# Reshaping a helical minibinder around a target tryptophan

A tryptophan on a strand of the target is the landmark of this site, offering both a broad ring for nonpolar contact and a nitrogen for hydrogen bonding. The target is ADP-ribosyl cyclase/cyclic ADP-ribose hydrolase from Escallonia rubra, and its partner is a 68-residue minibinder with three helices. All structures and outcomes here are computational, predicted rather than measured.

Target sequence: MHEERTLRPLPPSVCYMATEPKYDVFICFRGRDCRDEFLPNLVKSLKGAGIVPFLDEDTEKGVGIRPQLLAAIEESWSSIIVMSKRFATATHCLGELEVILEKNKTSGHPVMPIFYRVDPSDVKKQKKEFKRAFTKHKKEERGDQVNRWKDALAEFGNLVGWVFPSPKYR

Starting binder: DAVERTIAEAKRVRDEARRAGEPGAEAIDRALRQLEDPDGDEETRSLYFYILEFLIIIYRFRQRRERR

Structure prediction before any mutation:
């Protein structure tokens, strides 16, 4: 018990992966919010540059646990999170957000936040559509899970990221 | 100017990728053409400006991983 000051080895899973991640970037997004040209052109350009992304193109149909998506996050060097108007209505997106932010905090997993046509303060403080989503979740989900999702959104809203459209290009 | 600095860095990454025989130079050139198009709208310019920034970030991140 008092040996915590003694040298101990780093956890092998953090420092010595058996295989390198398969993907350069995991892209977390709500497909129904991203039907314009933004995400397809981003993905096309990344692929054209030899950058290997992972996206789940059918997220709107699936309900429940998505173990393949959790594994894909673990197999990715970095993540892009496209925070959109109704992102918080998709419980699988909230789950991915939670996992990605935890990986950022515990192992320095790079996170590239995109505030896609949303105000970061609305994400942080759960206003507007984010408030409506959590009103529904409080009725349908475990209270501790809802609180973790709210904490994840608040943390995400505090990140320095990319607000689309860019005010710098006016 | 931050936009000018991003463009200059994107051109350096393009040139490095080309010299190394790595993919990416053509994608950067396409994004630069979109960004510099005088007839492009603000959202298209915003998109390709962010594409350039992500290409730079991810390319430099891969370089650091590969140095071991």
């Amino acid at each position: 018990m008092h040996e915590e000051r003694t040298l101990r080895p780093l956890p092998p899973s953090v420092c010595y992966m058996a295989t390198e991640p398969k993907y350069d970037v995991f892209i977390c997004f709500r497909g129904r919010d991203c039907r314009d040209e933004f995400l397809p052109n981003l993905v096309k350009s990344l692929k054209g540059a030899g950058i290997v992304p992972f996206l789940d193109e059918d997220t709107e149909k699936g309900v429940g646990i998505r173990p393949q998506l959790l594994a894909a996050i673990e197999e990715s060097w970095s993540s892009i999170i496209v925070m959109s108007k109704r992102f918080a209505t998709a419980t699988h997106c909230l789950g991915e957000l939670e996992v990605i932010l935890e990986k950022n905090k515990t192992s320095g997993h790079p996170v590239m936040p995109i505030f896609y046509r949303v105000d970061p303060s609305d994400v942080k403080k759960q206003k507007k559509e984010f408030k409506r989503a959590f009103t529904k979740h409080k009725k349908e989900e475990r209270g501790d899970q809802v609180n973790r999702w709210k904490d994840a959104l608040a943390e995400f809203g505090n990140l320095v990221g990319w607000v689309f459209p860019s005010p710098k290009y006016r | 100017d931050a936009v000018e600095r991003t463009i200059a860095e994107a051109k350096r990454v393009r040139d490095e990728a080309r010299r190394a025989g790595e993919p990416g130079a053509e994608a950067i050139d396409r994004a630069l053409r979109q960004l510099e198009d005088p007839d492009g709208d603000e959202e298209t310019r915003s998109l390709y400006f962010y594409i350039l920034e992500f290409l730079i970030i991810i390319y430099r991140f891969r370089q650091r991983r590969e140095r071991r």

In the starting model, binder helix 3 surrounds that tryptophan, W162, with Y50, E53, F54 and I57. One end of the helix meets the target loop running from P165 to R170, and the other reaches target D24 and W77. Binder helix 2 rests against target A49 and G50. Each mutant is made from the running best, initially this design, and compared with it.

## 1. L35→Y, S46→K and R65→W

This mutant combines L35→Y in helix 2 with S46→K and R65→W in helix 3, and the modelled interaction gets weaker. The binder adopts a different pose, in which Y35 lacks leucine's contact with target Y169. K46 still hydrogen-bonds to target S166 but meets W162 in place of F164 and P165. W65 keeps target W77 and adds M17, T19 and E20, at the price of the salt bridge to D24. No single substitution can be blamed, and all are dropped.

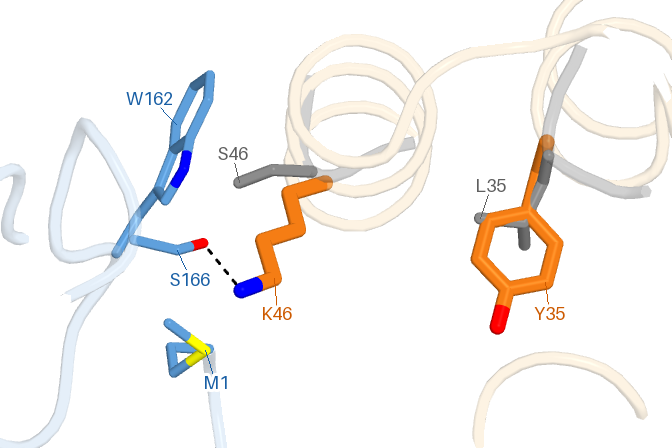
S46→K and L35→Y with target M1, W162 and S166, the old binder overlaid on the new pose; old side chains are gray, new ones orange and target residues blue. Only one of the repeated predictions is pictured each time, with dashes for its possible hydrogen bonds; the text counts only contacts that most of the models share.

## 2. G24→N, L35→Y and I51→M

Together, G24→N and L35→Y in helix 2 and I51→M in helix 3 are strongly disfavored by the calculation. In the altered pose, N24 loses glycine's faint contact with target G48 and A49, and Y35 again finds no lasting partner. M51 lies against target S45 and L46, where isoleucine met L42 and S45. L35→Y is a suspect shared with the previous mutant, but it is not tested alone. The starting design stays.

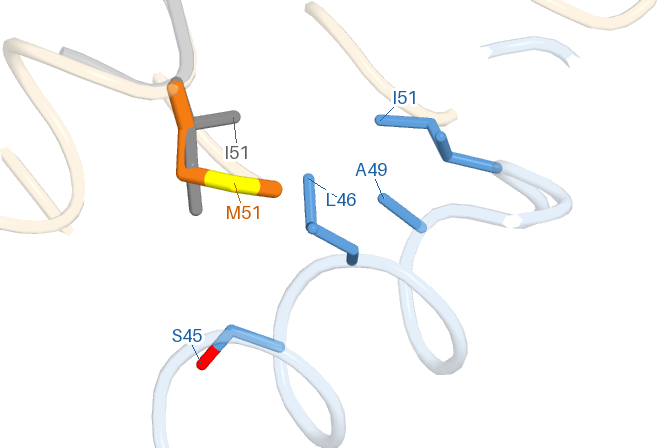
I51→M near target S45, L46, A49 and I51, with the old binder overlaid on the new pose.

## 3. Y48→W

With Y48→W in helix 3, the modelled interaction gets stronger. Tyrosine only grazes N41 and S45 on a target helix, whereas tryptophan rests against N41, probably because its larger ring spans the gap better. The neighbors adjust too: binder L47 trades target N41 for E37, and binder I51 leaves target S45. Binder E43 gains target F164, although it also approaches the like-charged D36. W48 joins the running best.

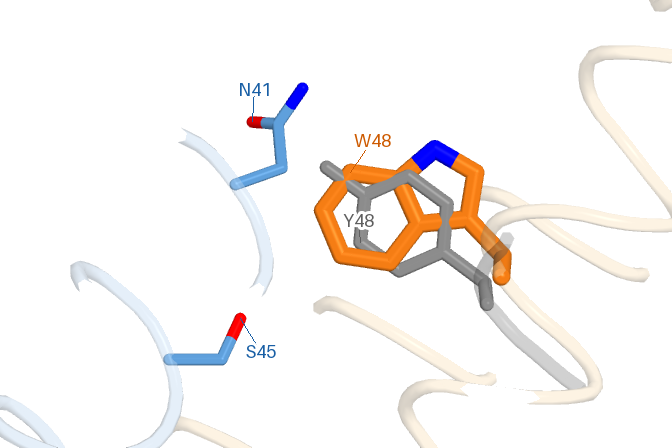
Y48→W beside target N41 and S45.

## 4. R62→Y

R62→Y, near the end of helix 3, makes the modelled interaction much weaker. In the running best, arginine forms a salt bridge with target D24 and a hydrogen bond to the backbone of target G50. Tyrosine holds no stable contact and the pose shifts, with even the distant binder S46 losing packing against target F164 and S166. A flexible, positive side chain seems to help anchor this end of the helix, and R62 stays.

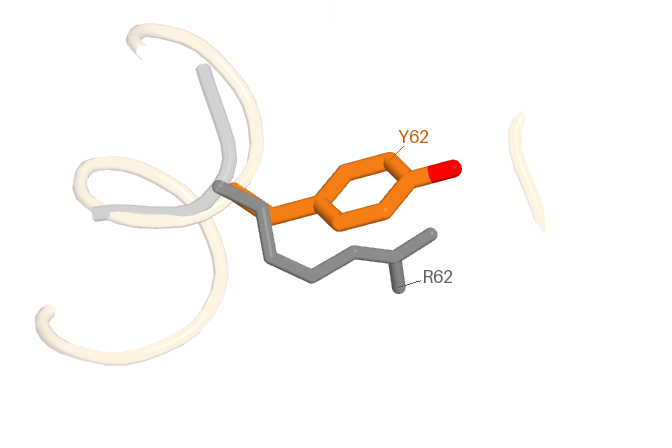
R62→Y, with the old binder overlaid on the new pose and no target residue near enough to draw.

## 5. I58→L

The substitution I58→L in helix 3 is favored by the calculation. Isoleucine touches target I51 and M112, and leucine keeps both while reaching V25 and L46. One turn away, binder F54 gains target I80. The two isomers have the same volume, but leucine branches farther from the backbone, which plausibly suits the shape of this hydrophobic patch. L58 is carried forward with W48.

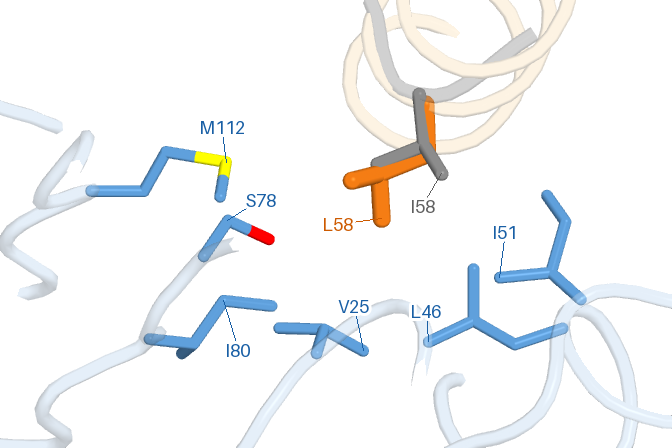
I58→L among target V25, L46, I51, S78, I80 and M112.

## 6. P23→I, R45→Y and R62→E

When P23→I in helix 2 accompanies R45→Y and R62→E in helix 3, the modelled interaction weakens sharply. The pose changes, with binder position 23 losing target A49 and position 45 losing target Y169. E62 gives up the hydrogen bond to target G50, touches W77 and brings a negative charge close to D24. Repulsion is a likely contributor, though its effect cannot be separated from the other losses. None of the substitutions is kept.

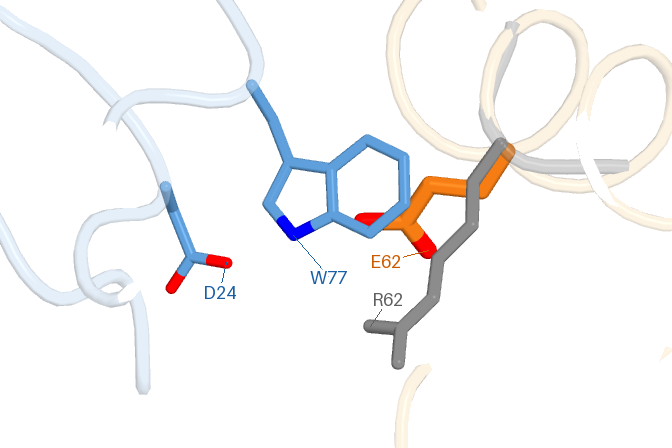
R62→E near target D24 and W77, with the old binder overlaid on the new pose.

## 7. A2→S

A2→S, at the start of helix 1, leaves the modelled interaction about the same. Alanine brushes target K168, and serine's hydroxyl turns that into a hydrogen bond. Such bonds at the rim of an interface compete with water, which may explain why this one brings no clear gain. The running best keeps A2.

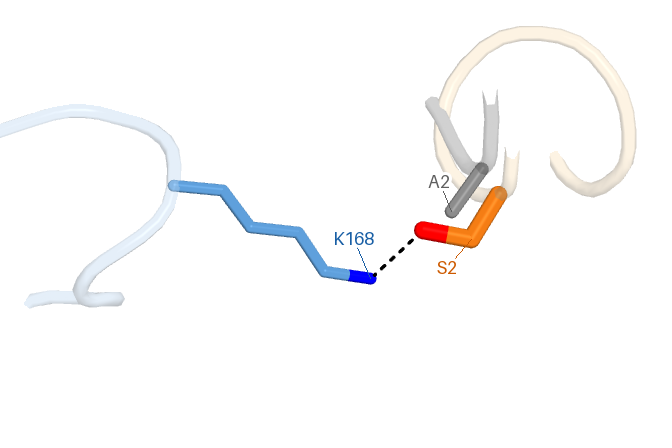
A2→S next to target K168.

## 8. V3→I

Next door, V3→I is neither favored nor disfavored by the calculation. The longer side chain keeps target Y169 and adds K168. Elsewhere, one like-charge pairing replaces another, as binder E43 moves away from target D36 and binder R30 approaches target K44. These differences may be small or may cancel, and V3 remains.

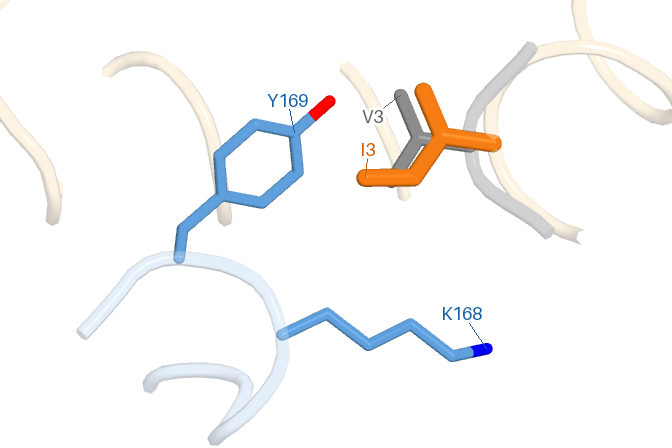
V3→I with target K168 and Y169.

## 9. L47→A

After L47→A in helix 3, the modelled interaction is essentially unchanged. Alanine still meets target F38 and F164 but no longer reaches E37, and binder V3 loses target Y169. Leucine's extra bulk apparently contributes little, so a side chain can lie in the interface without carrying it. The running best retains L47.

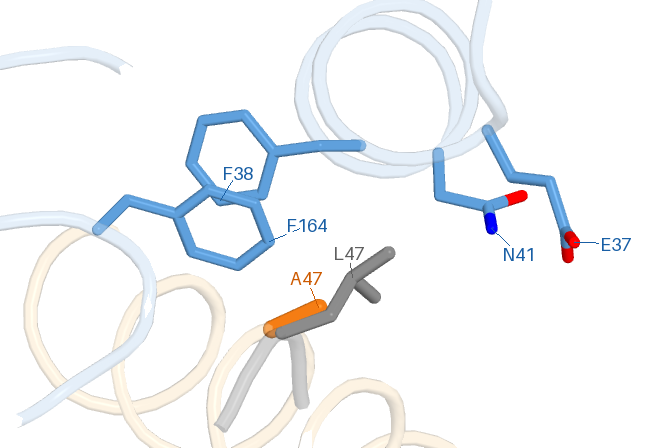
L47→A near target E37, F38, N41 and F164.

## 10. E42→Y

E42→Y, early in helix 3, is disfavored by the calculation. Glutamate lies against target Y169 and R170, while tyrosine moves to P165 and S166 and hydrogen-bonds to the S166 backbone. Binder F54 also loses target I80. Neither the new bond nor the parting of binder E43 from target D36 appears to repay those losses. An acid may also suit the surroundings of target R170, although no salt bridge is seen. E42 stays.

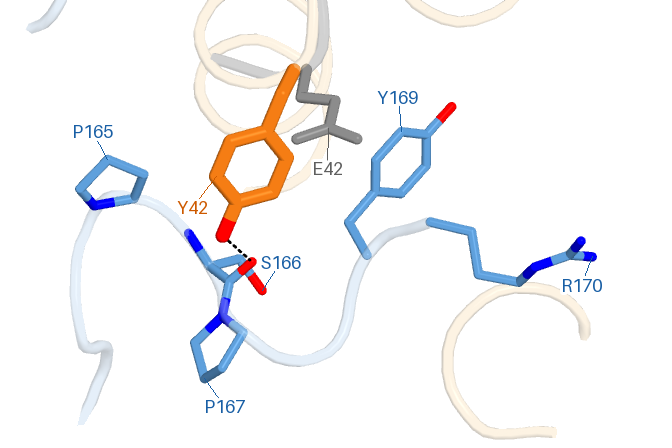
E42→Y alongside target P165, S166, P167, Y169 and R170.

## 11. P23→L, G24→V and R30→G

Combining P23→L, G24→V and R30→G in helix 2 makes little difference to the modelled interaction. L23 keeps proline's contact with target A49, and V24 settles against the same residue, which glycine only skims. Position 30 has no steady partner before or after. Meanwhile, binder F61 swaps target W77 for M112, and binder V3 loses target Y169. The added nonpolar contact yields no net gain in this combination, which is set aside.

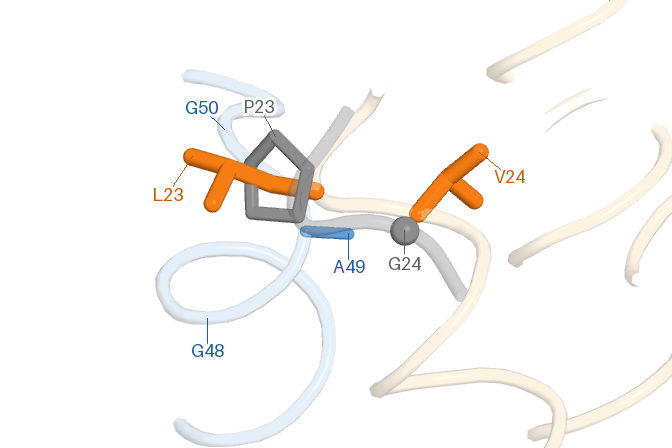
P23→L and G24→V facing target G48, A49 and G50.

## 12. R30→A

With R30→A alone in helix 2, the modelled interaction holds steady. Neither side chain makes lasting contact with the target, which fits the indifference to trimming it. A salt bridge appears between binder R68 and target E20, without evident benefit. The running best still carries just W48 and L58 as substitutions.

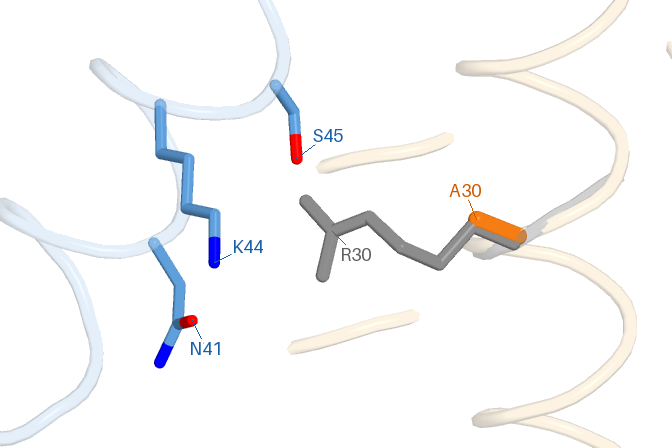
R30→A with target N41, K44 and S45.

## 13. G24→T, E53→Q and R62→K

This mutant joins G24→T in helix 2 to E53→Q and R62→K in helix 3, and the modelled interaction gets stronger. Where glycine hardly reaches target A49, threonine sits against it and hydrogen-bonds to its backbone. Q53 preserves the hydrogen bond to target W162 without a charge. K62 exchanges arginine's bond to target G50 for a salt bridge with D24. Binder E43 also withdraws from target D36 and F164. The new polar contacts are plausible causes, but credit belongs to the set, and all three enter the running best.

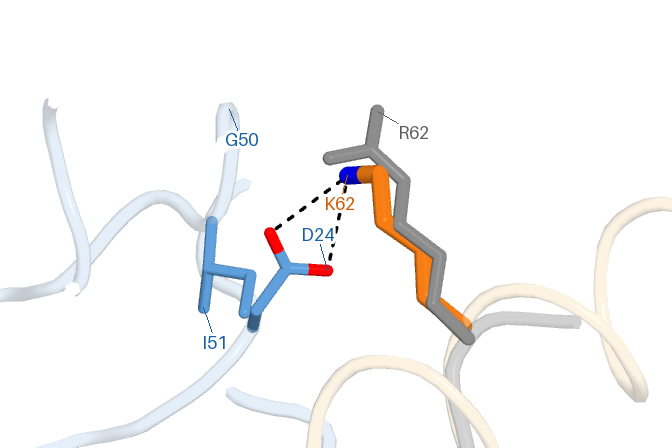
R62→K near target D24, G50 and I51.

## 14. P23→N

P23→N in helix 2 is roughly neutral in the calculation. Proline leans on target A49, whereas asparagine makes only glancing contact with G48 and A49. That packing seems dispensable, perhaps because binder T24 and A27 also meet target A49. P23 is retained.

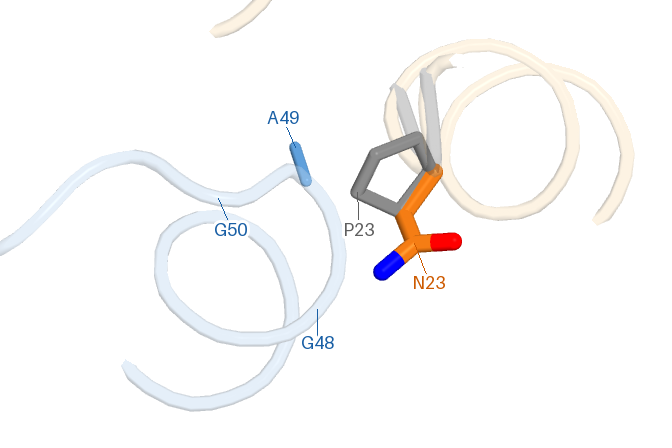
P23→N beside target G48, A49 and G50.

## 15. A2→V

Back in helix 1, A2→V produces no appreciable change in the modelled interaction. Valine makes fuller contact with target K168 than alanine does. Since neither this packing nor serine's hydrogen bond makes a difference, position 2 looks peripheral, and it remains alanine.

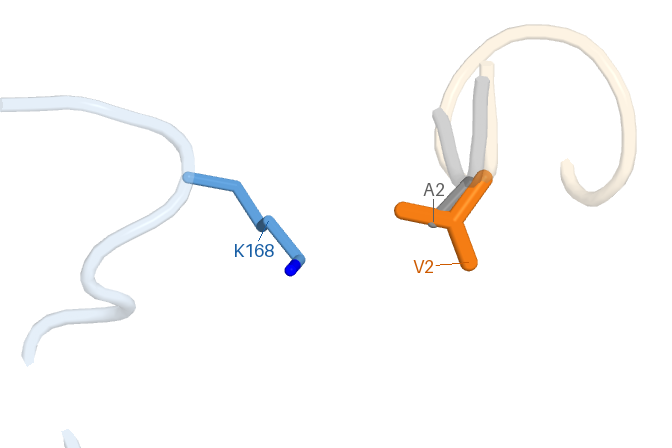
A2→V next to target K168.

## 16. L47→I, Q53→L and F61→Q

The helix 3 substitutions L47→I, Q53→L and F61→Q leave the modelled interaction far weaker. The pose shifts, and I47 meets target W162 instead of E37 and F38. L53 cannot hydrogen-bond to target W162 and only grazes M112, while Q61 keeps the contact with target P110. Binder V3 and E42 both lose target Y169, and E42 loses R170 as well. The missing hydrogen bond may matter, but so may the new branching at 47 or the lost ring at 61. The mutant is discarded.

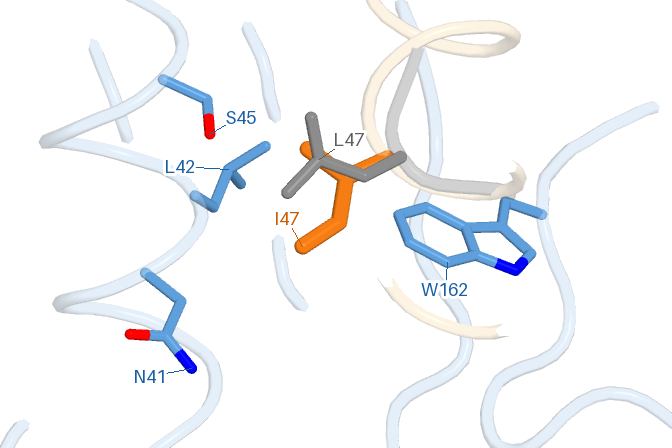
L47→I with target N41, L42, S45 and W162, the old binder overlaid on the new pose.

## 17. A27→L

A27→L in helix 2 is heavily disfavored by the calculation. Alanine sits against target A49, and leucine touches both A49 and G50, but with the binder in a different pose. The local contacts alone do not explain the loss. A reasonable inference is that the original arrangement has room only for a small side chain here. A27 stays.

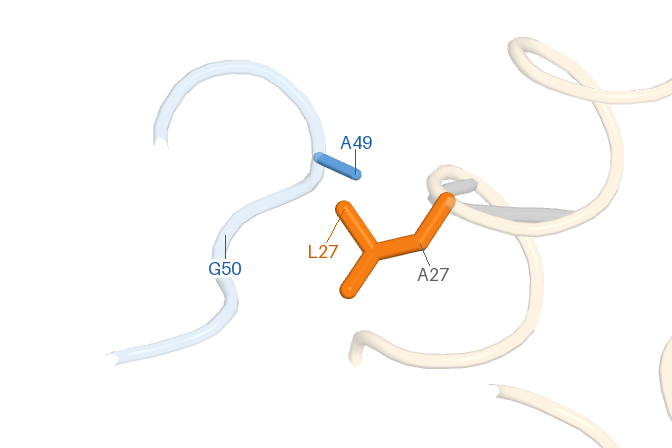
A27→L near target A49 and G50, with the old binder overlaid on the new pose.

## 18. E43→M

E43→M in helix 3 weakens the modelled interaction. Glutamate forms a salt bridge with target R117 and touches P165. Methionine keeps target P165 and adds F164, but the salt bridge is gone and the pose changes. The charge pair probably positions the helix in a way that extra nonpolar contact cannot, and E43 is kept.

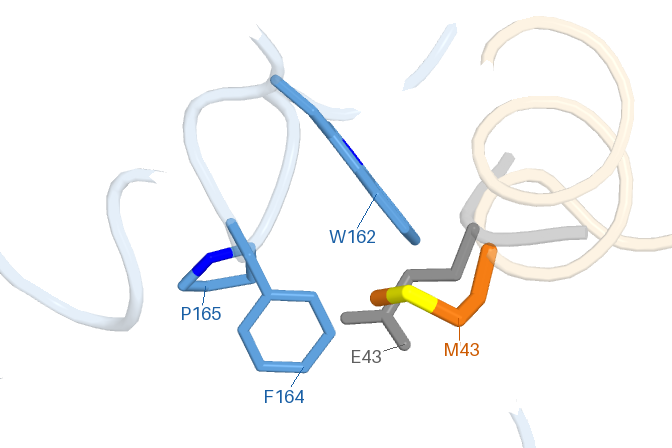
E43→M near target W162, F164 and P165, with the old binder overlaid on the new pose.

## What this target wants from a binder

The overall best design carries G24→T, Y48→W, E53→Q, I58→L and R62→K. Its modelled interaction is far stronger than that of the starting design, and its interface is predicted with confidence.

Final binder: DAVERTIAEAKRVRDEARRAGEPTAEAIDRALRQLEDPDGDEETRSLWFYILQFLIILYRFKQRRERR

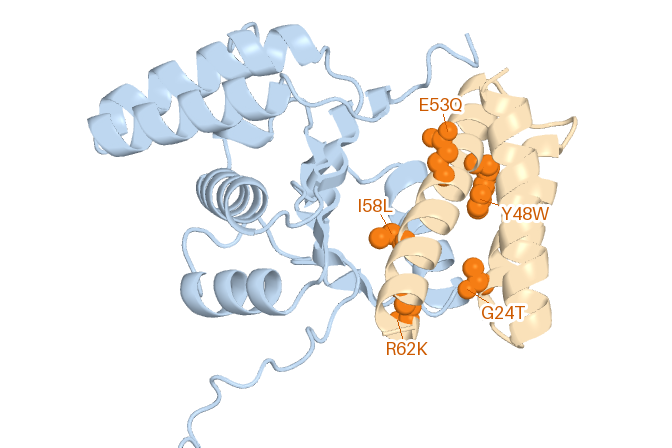
The final complex, with the target pale blue, the binder pale orange and the side chains that differ from the start as orange spheres.

The predictions favor a helix with a well-fitted hydrophobic middle. Binder Y50, F54 and I57 gather around target W162, although no mutant tests them. Two substitutions are favored individually: tryptophan at 48, against target N41, and leucine at 58, among target V25, L46, I51 and M112.

Around that middle, the calculation prefers complementary polar groups: an acid at 43 for target R117, a positive side chain at 62 near target D24, and glutamate over tyrosine at 42. Threonine at 24 for the backbone of target A49 and a hydrogen-bonding residue at 53 for target W162 have support only from combined substitutions, as do binder S46 and R65.

Binder positions 2, 3, 23 and 30 show little predicted promise, and 47 tolerates alanine. The predictions argue against adding bulk at 27 and against trading the charges at 43 or 62 for uncharged bulk, since each of these changes moves the whole binder and weakens the modelled interaction.